# Nanobody variants against a Streptobacillus Panacea domain-containing protein

Target, the Panacea domain-containing protein: MKAFEISKWILEKNPSLCFGTYDGNVKLNKLLYFSNLMYYTLYDENLIDDKFTKWDNGPVIKSIYVDYRYHDCKEIKSSKSIEFDDKVKKVIDIINFVYSDKTANALSDETHNHSIWIEQHKNGYIDFSRIDEKEKKLMRKIYSCYKNIDFDNLKLKVVNEVKYYYFKNELEITDEIIKQLENNVTNEEYIFLEVYNGELIFS

Starting nanobody, numbered sequentially like the target: EVQLVESGGGLVQTGDSLRLSCAASGSDFGELPAAWFRQAPGKQRELVARVIRSGIMNYADFAKVRFTISRDTAKQTVYLQMSSLRPEDTAVYYCAVYRGRGIYWGQGTQVTVSS

Folding the sequences together gives this model.
């Protein structure tokens, strides 16, 4: 697939990335990289036809970087909206869910531990056929954890800086529920809201 | 009321595998979100892994590769499969179940990993 088509989807799912920041450019390129890394691990082929280049802040697709930084994402935004097949959609949904809230520095730092980045010379192309078994094992584990999520129905509500995930086909967020969320005290990064036998469960 | 009983802890060596079990008596344990936590001496209790009703599994960073949570709804049992154990995994491991806003805890099982 073309990097511009996937980048369009990423920007639509993450409007905060659209404003031309340095960190936004790093995050966009890393979400593309992790999508290709997981897909290659699962299916032994590249998801993205475009080549990733080794840069100091991790792997980058140069054409995406240039369009983002210098052209206000003109080519990305004008790219064809495509309907992804099920295998592709699952991978990009999982990567977006797991990685999109991480900082640009955290994403970049993770890529610095990858053998395919470390072993490559500066400005060289990343060779996904050489992914280390450690990275493959992590990608397979992430996939297994999230492959059954119904992302089309998954919604996020943020209350007092706590992230509450729920499925819109299982739970309607009412004013009464919002009051419960406002009164909730937790150290958790995020909480799932589910209903069982009429009872709201915070997990 | 759910009562939780952990088992499978013990003394093992670095590199060993160990399977923890948590059995519940009473109602609908297999239908509730469940988790494993651990607490090392002098440290705060920390999440190891959680499985929610929909089957989504969450892992702490130290557990993502080496540990696997699972459950058998028919037996009302939750498992934690631990592999490649290290001395820093030494802790009391607690089973937990979520109901409403509450968390219900087992009494814990000791895991000790020697070098």
């Amino acid at each position: 697939m073309k990097a511009f088509e996937i980048s369009k989807w990423i920007l639509e799912k993450n409007p905060s990335l659209c404003f031309g920041t340095y960190d936004g450019n790093v995050k966009l390129n890393k979400l593309l990289y992790f999508s290709n890394l997981m897909y290659y691990t699962l299916y032994d082929e590249n998801l993205i036809d475009d080549k990733f280049t080794k840069w100091d802040n991790g792997p980058v697709i140069k054409s995406i970087y240039v369009d983002y930084r210098y052209h206000d994402c003109k080519e990305i935004k004008s790219s064809k909206s495509i309907e992804f097949d099920d295998k592709v959609k699952k991978v990009i949904d999982i990567i977006n869910f797991v990685y999109s809230d991480k900082t640009a520095n955290a994403l970049s730092d993770e890529t610095h531990n990858h053998s395919i980045w470390i072993e490559q010379h500066k400005n060289g192309y990343i060779d996904f056929s050489r992914i280390d078994e450690k990275e493959k094992k992590l990608m397979r584990k992430i996939y297994s954890c999230y492959k059954n999520i119904d992302f089309d129905n998954l919604k996020l509500k943020v209350v007092n800086e706590v992230k509450y995930y729920y499925f819109k086909n299982e739970l309607e967020i009412t004013d009464e529920i919002i009051k419960q969320l406002e009164n909730n005290v937790t150290n958790e990064e995020y909480i799932f809201l589910e209903v069982y036998n009429g009872e709201l469960i915070f997990s | 009321e759910v009562q939780l009983v952990e088992s499978g802890g013990g003394l093992v060596q670095t590199g060993d595998s160990l399977r923890l079990s948590c059995a519940a008596s009473g109602s609908d344990f297999g239908e509730l979100p469940a988790a494993w936590f651990r607490q090392a001496p002098g440290k705060q209790r920390e999440l190891v892994a959680r499985v929610i009703r929909s089957g989504i599994m969450n892992y702490a960073d130290f557990a993502k590769v080496r540990f696997t949570i699972s459950r058998d709804t028919a037996k009302q049992t939750v498992y934690l499969q631990m592999s490649s154990l290290r001395p820093e995994d030494t802790a009391v491991y607690y089973c937990a179940v979520y109901r409403g806003r509450g968390i219900y805890w087992g009494q814990g099982t000791q895991v000790t990993v020697s070098s």

All structures and binding outcomes here are computed predictions, not measurements.

## Variant 1

Problem. The binder's D28, in CDR1, hydrogen-bonds to and rests against target Y196. D to G at position 28: keep or toss, on predicted binding?

Solution. Either; the prediction hardly moves, and the starting design remains the reference. Glycine only grazes Y196, so the aspartate's contacts probably contribute little.

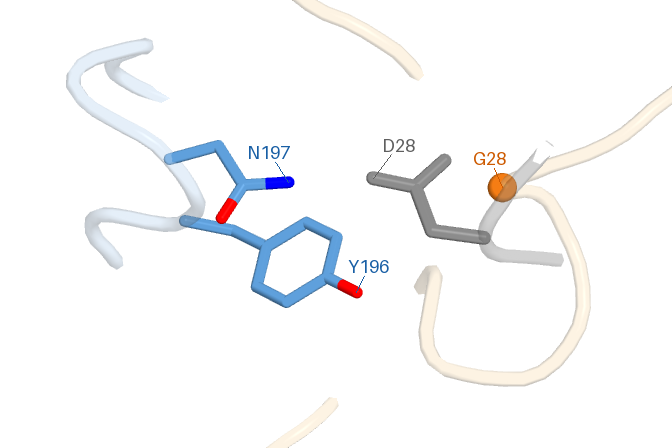
D to G at position 28 near target Y196 and N197, with the old side chain gray, the new one orange and target residues blue. Only one of the repeated predictions is pictured each time, with dashes for its possible hydrogen bonds; the text follows the consensus of the predictions, so the two can differ.

## Variant 2

Problem. N58, in CDR2, hydrogen-bonds to and lies against target Y190. Weaker or stronger in the model: the binder with N to R at position 58?

Solution. Stronger, and this becomes the reference. Arginine stays against Y190 and forms a salt bridge with target E188, while binder M57 gains contact with target S144 and a backbone hydrogen bond with C145. The longer, positive side chain likely helps by reaching the acid.

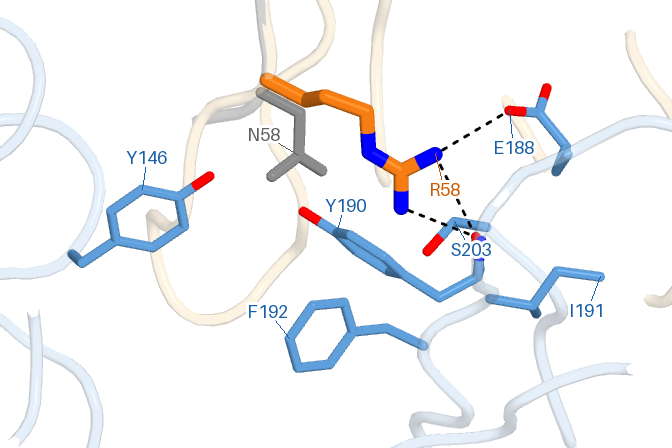
N to R at position 58, with target E188, Y190 and F192.

## Variant 3

Problem. P33, in CDR1, nestles against target I201 and S203. Does P to F at position 33 weaken predicted binding?

Solution. Yes, greatly, so the reference stands. The model cannot place this variant with confidence, leaving no contacts to interpret. The site may depend on proline's compact shape or backbone rigidity.

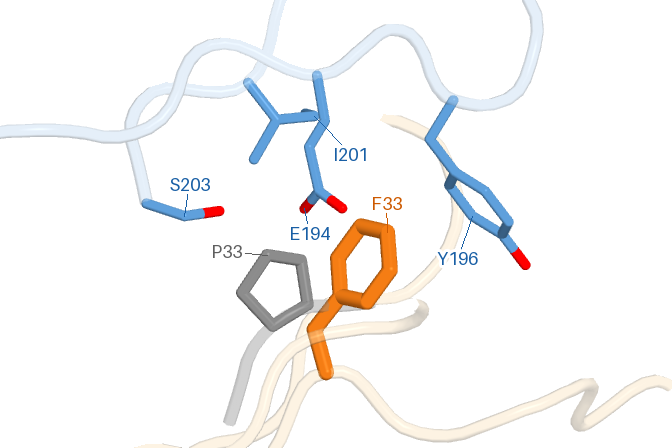
P to F at position 33, with target I201 and S203.

## Variant 4

Problem. R101, in CDR3, touches target Q180 and F202 and hydrogen-bonds to the Q180 backbone. R to L at position 101: keep or toss?

Solution. Either; predicted binding is about the same, and arginine stays. Leucine retains only the F202 contact, suggesting that the link to Q180 is dispensable.

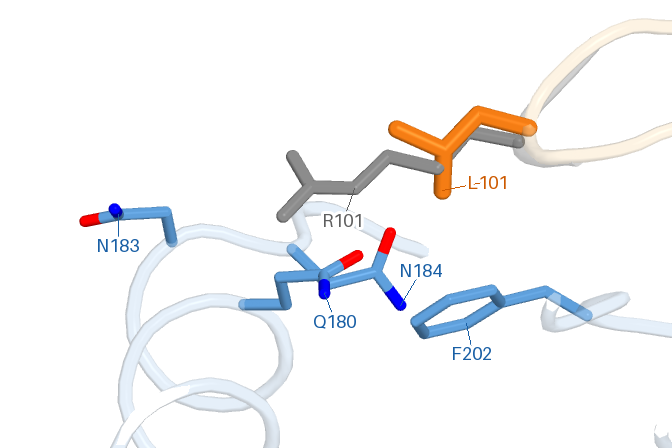
R to L at position 101, with target Q180 and F202.

## Variant 5

Problem. Y98, in CDR3, leans on target S203. Weaker or stronger: the binder with Y to T at position 98?

Solution. Far weaker by prediction, so tyrosine stays. Threonine merely brushes target I201 and F202, and binder G100 loses its backbone hydrogen bonds to target E199 and F202. New contacts elsewhere do not compensate. The ring may hold CDR3 in place along the target's final strand.

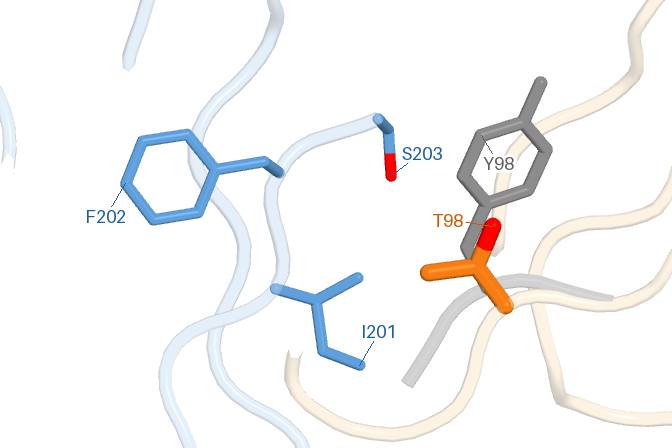
Y to T at position 98, with target I201, F202 and S203.

## Variant 6

Problem. R53, in CDR2, lies against target E194 and Y196, and its backbone hydrogen-bonds to E194. Does R to I at position 53 make a weaker binder?

Solution. No, a stronger one is predicted, and it becomes the reference. Isoleucine keeps the same contacts, while binder D28 slips off Y196. The contacts do not explain the gain, though a compact hydrophobic group may suit the tyrosine ring better.

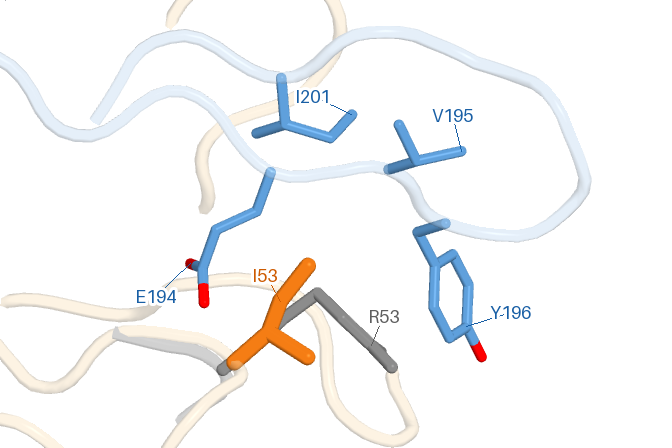
R to I at position 53, with target E194 and Y196.

## Variant 7

Problem. P33 still sits against target I201 and S203. P to V at position 33: keep or toss?

Solution. Toss; predicted binding worsens sharply. Valine touches S203 but not I201, and despite some new contacts nearby, binder R50 and Y98 no longer rest on S203. Since valine is close to proline in size, the ring's particular shape or rigidity probably matters.

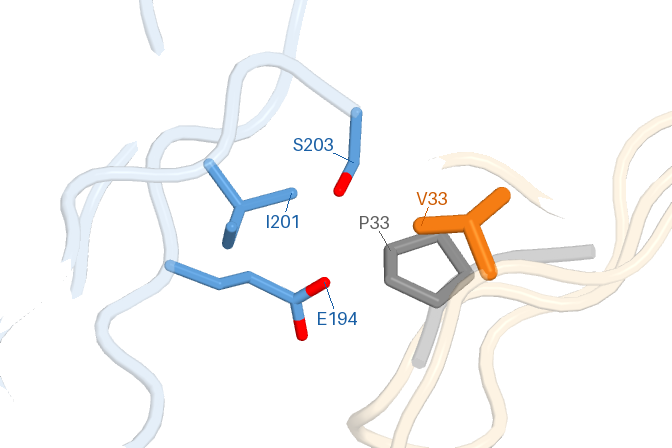
P to V at position 33, with target E194, I201 and S203.

## Variant 8

Problem. L32, in CDR1, contacts target Y196 and I201. Weaker or stronger: the binder with L to R at position 32?

Solution. Stronger in the model, making this the new reference. Arginine gives up I201 but stays on Y196 and forms a salt bridge with target E199. The charge pair likely outweighs the lost hydrophobic contact.

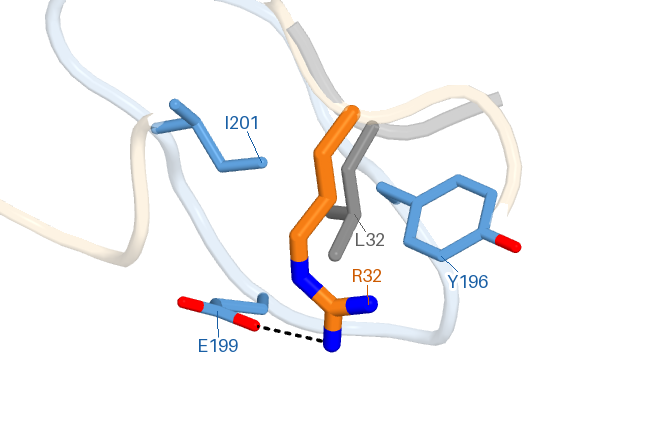
L to R at position 32, with target Y196, E199 and I201.

## Variant 9

Problem. Y59, in CDR2, lies against K141 and C145 on a target helix. Does Y to G at position 59 weaken binding?

Solution. Yes, the prediction is weaker, and the reference stands. Glycine makes no lasting contact, and binder framework residue K64 loses its hold on target L138 and K141. The ring seems to help seat the binder on this helix.

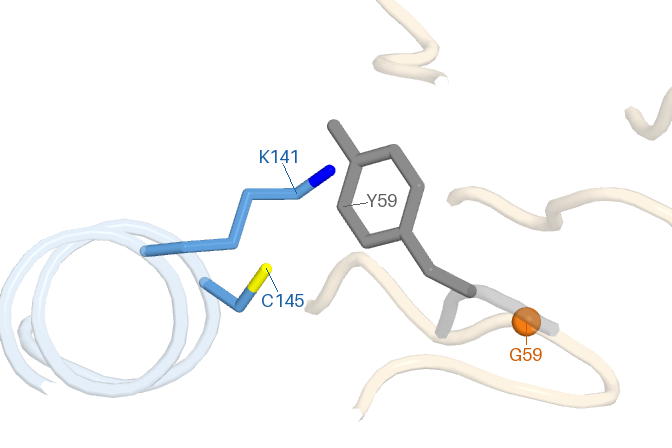
Y to G at position 59, with target K141 and C145.

## Variant 10

Problem. In the current reference, binder D28 has no persistent contact with the target. D to G at position 28: keep or toss?

Solution. Either; predicted binding is essentially unaffected, and aspartate stays. Glycine makes no stable contact either, consistent with a position peripheral to the interface.

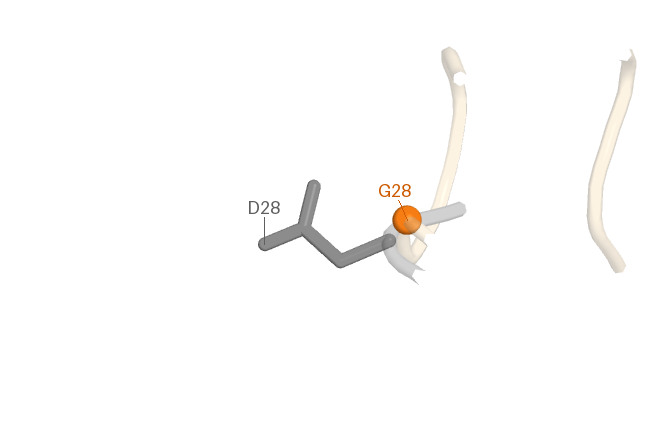
D to G at position 28, with no target residue close enough to draw.

## Variant 11

Problem. I52, in CDR2, sits against target F192 and E194. Weaker or stronger: the binder with I to D at position 52?

Solution. Weaker by prediction, so isoleucine stays. Aspartate loses F192 and brings a negative charge close to E194, while binder S54 loses its hydrogen bonds to that glutamate. Repulsion and lost hydrophobic contact probably both contribute.

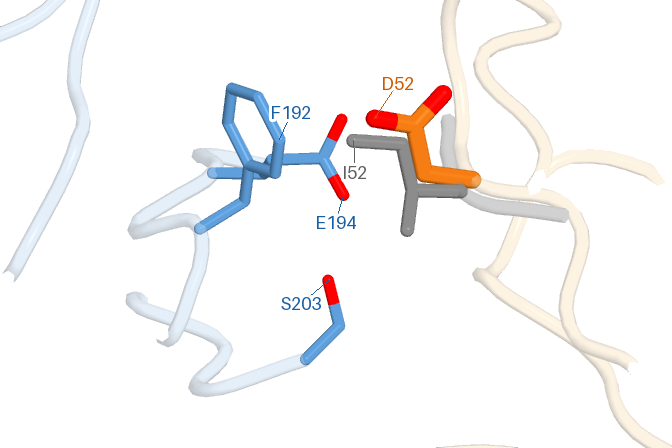
I to D at position 52, with target F192 and E194.

## Variant 12

Problem. S54, in CDR2, hydrogen-bonds to target E194 through both backbone and side chain. Does S to K at position 54 make a weaker binder?

Solution. Yes, in the model, so serine stays. Lysine keeps the backbone bond, touches target F167 and forms a salt bridge with target E170. These gains apparently cannot replace the short hydroxyl's bond to E194.

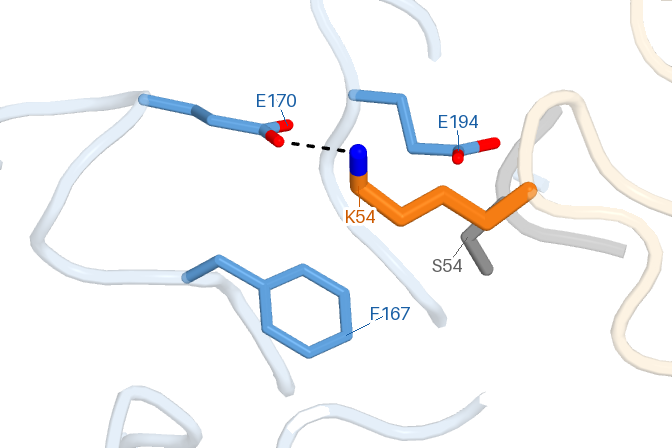
S to K at position 54, with target F167, E170 and E194.

## Variant 13

Problem. The binder's R32 rests on target Y196 and pairs with E199. R to F at position 32: keep or toss?

Solution. Toss; predicted binding falls steeply. Phenylalanine touches Y196 and I201, as leucine does, but cannot form the salt bridge. Both comparisons point to the value of a positive charge here.

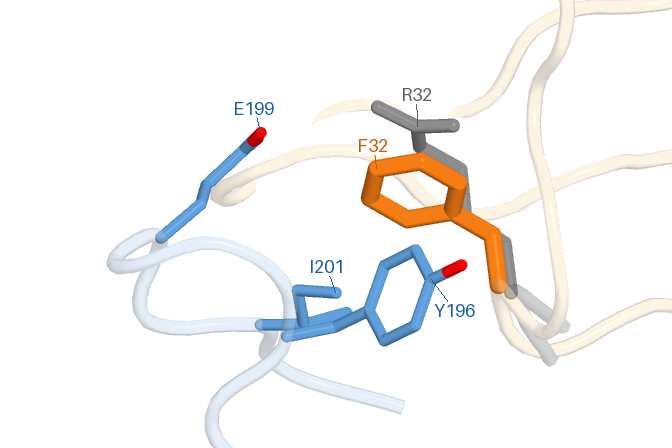
R to F at position 32, with target Y196, E199 and I201.

## Variant 14

Problem. I56, in CDR2, fits against target Y146, I149 and F192. Weaker or stronger: the binder with I to V at position 56?

Solution. Neither; the prediction is about level, and the reference is unchanged. Valine reaches the same residues, although binder R58 loses a hydrogen bond to the target Y190 backbone. This hydrophobic patch seems to accept either branched side chain.

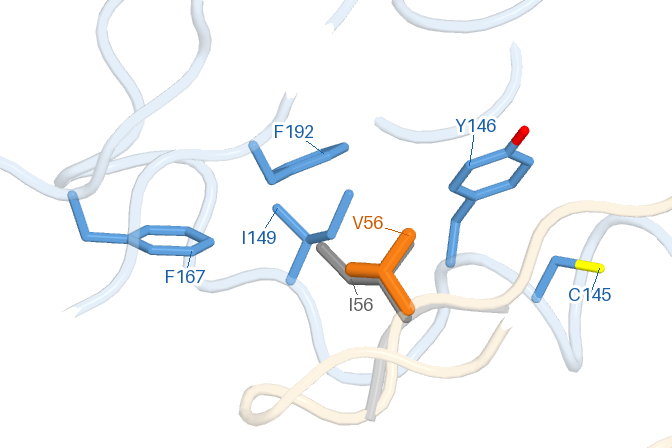
I to V at position 56, with target Y146, I149 and F192.

## Variant 15

Problem. The binder's Y59 still covers target K141 and C145. Does Y to Q at position 59 weaken binding?

Solution. Yes, by a large predicted margin, so tyrosine stays. Glutamine hydrogen-bonds to K141 but leaves C145; binder V65 comes off target K137, and binder S54 loses its side-chain bond to E194. A polar link seems a poor substitute for the ring's broad surface.

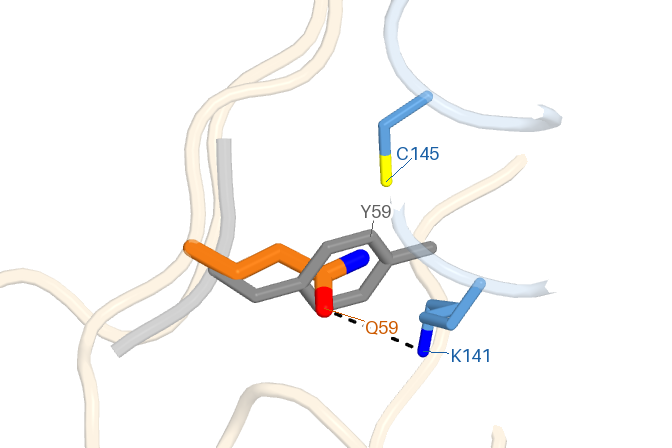
Y to Q at position 59, with target K141 and C145.

## Variant 16

Problem. The binder's Y98 still leans on target S203. Y to K at position 98: keep or toss?

Solution. Toss; predicted binding worsens. Lysine hydrogen-bonds to the target F202 backbone, but binder R50 loses S203 and binder R101 loses its bond to Q180. As with threonine, removing the ring appears to unsettle neighboring contacts.

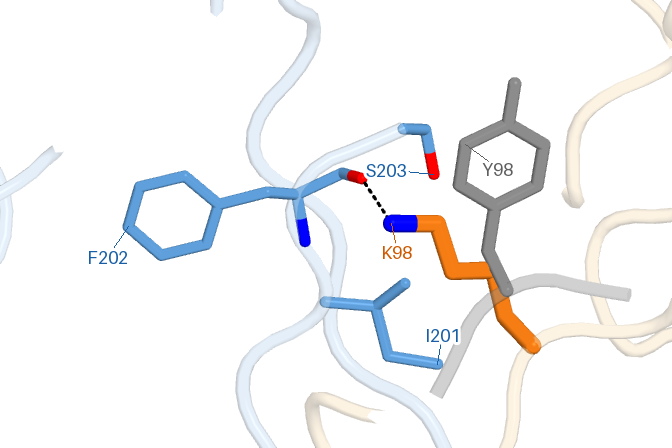
Y to K at position 98, with target I201, F202 and S203.

## The best design and what the target wants

The best design carries N to R at position 58, R to I at position 53 and L to R at position 32. It is predicted to bind far better than the starting nanobody, with a confidently modeled interface.

Final sequence: EVQLVESGGGLVQTGDSLRLSCAASGSDFGERPAAWFRQAPGKQRELVARVIISGIMRYADFAKVRFTISRDTAKQTVYLQMSSLRPEDTAVYYCAVYRGRGIYWGQGTQVTVSS

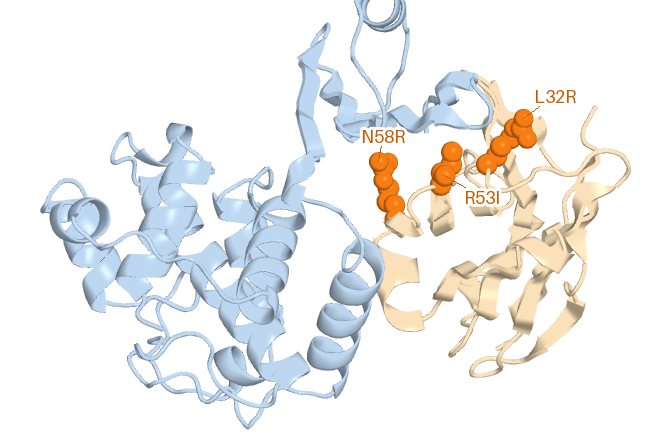
The final complex, with the target pale blue, the binder pale orange and the changed side chains as orange spheres.

The predictions favor arginine at binder positions 32 and 58, each lying against a target tyrosine (Y196 and Y190) while reaching a glutamate (E199 and E188). They favor branched hydrophobic side chains at 52 against target F192, at 53 against Y196, and at 56 against Y146, I149 and F192. Serine suits 54 beside target E194, proline suits 33 against I201 and S203, and tyrosine suits both 59 on the target helix and 98 beside S203. Positions 28 and 101 tolerate the replacements tried.

The predictions argue against an acid at 52 near target E194, a purely hydrophobic residue at 32, and giving up P33, Y59 or Y98. They also caution against trading a well-fitted side chain for a new polar contact, as with lysine at 54 or 98 and glutamine at 59.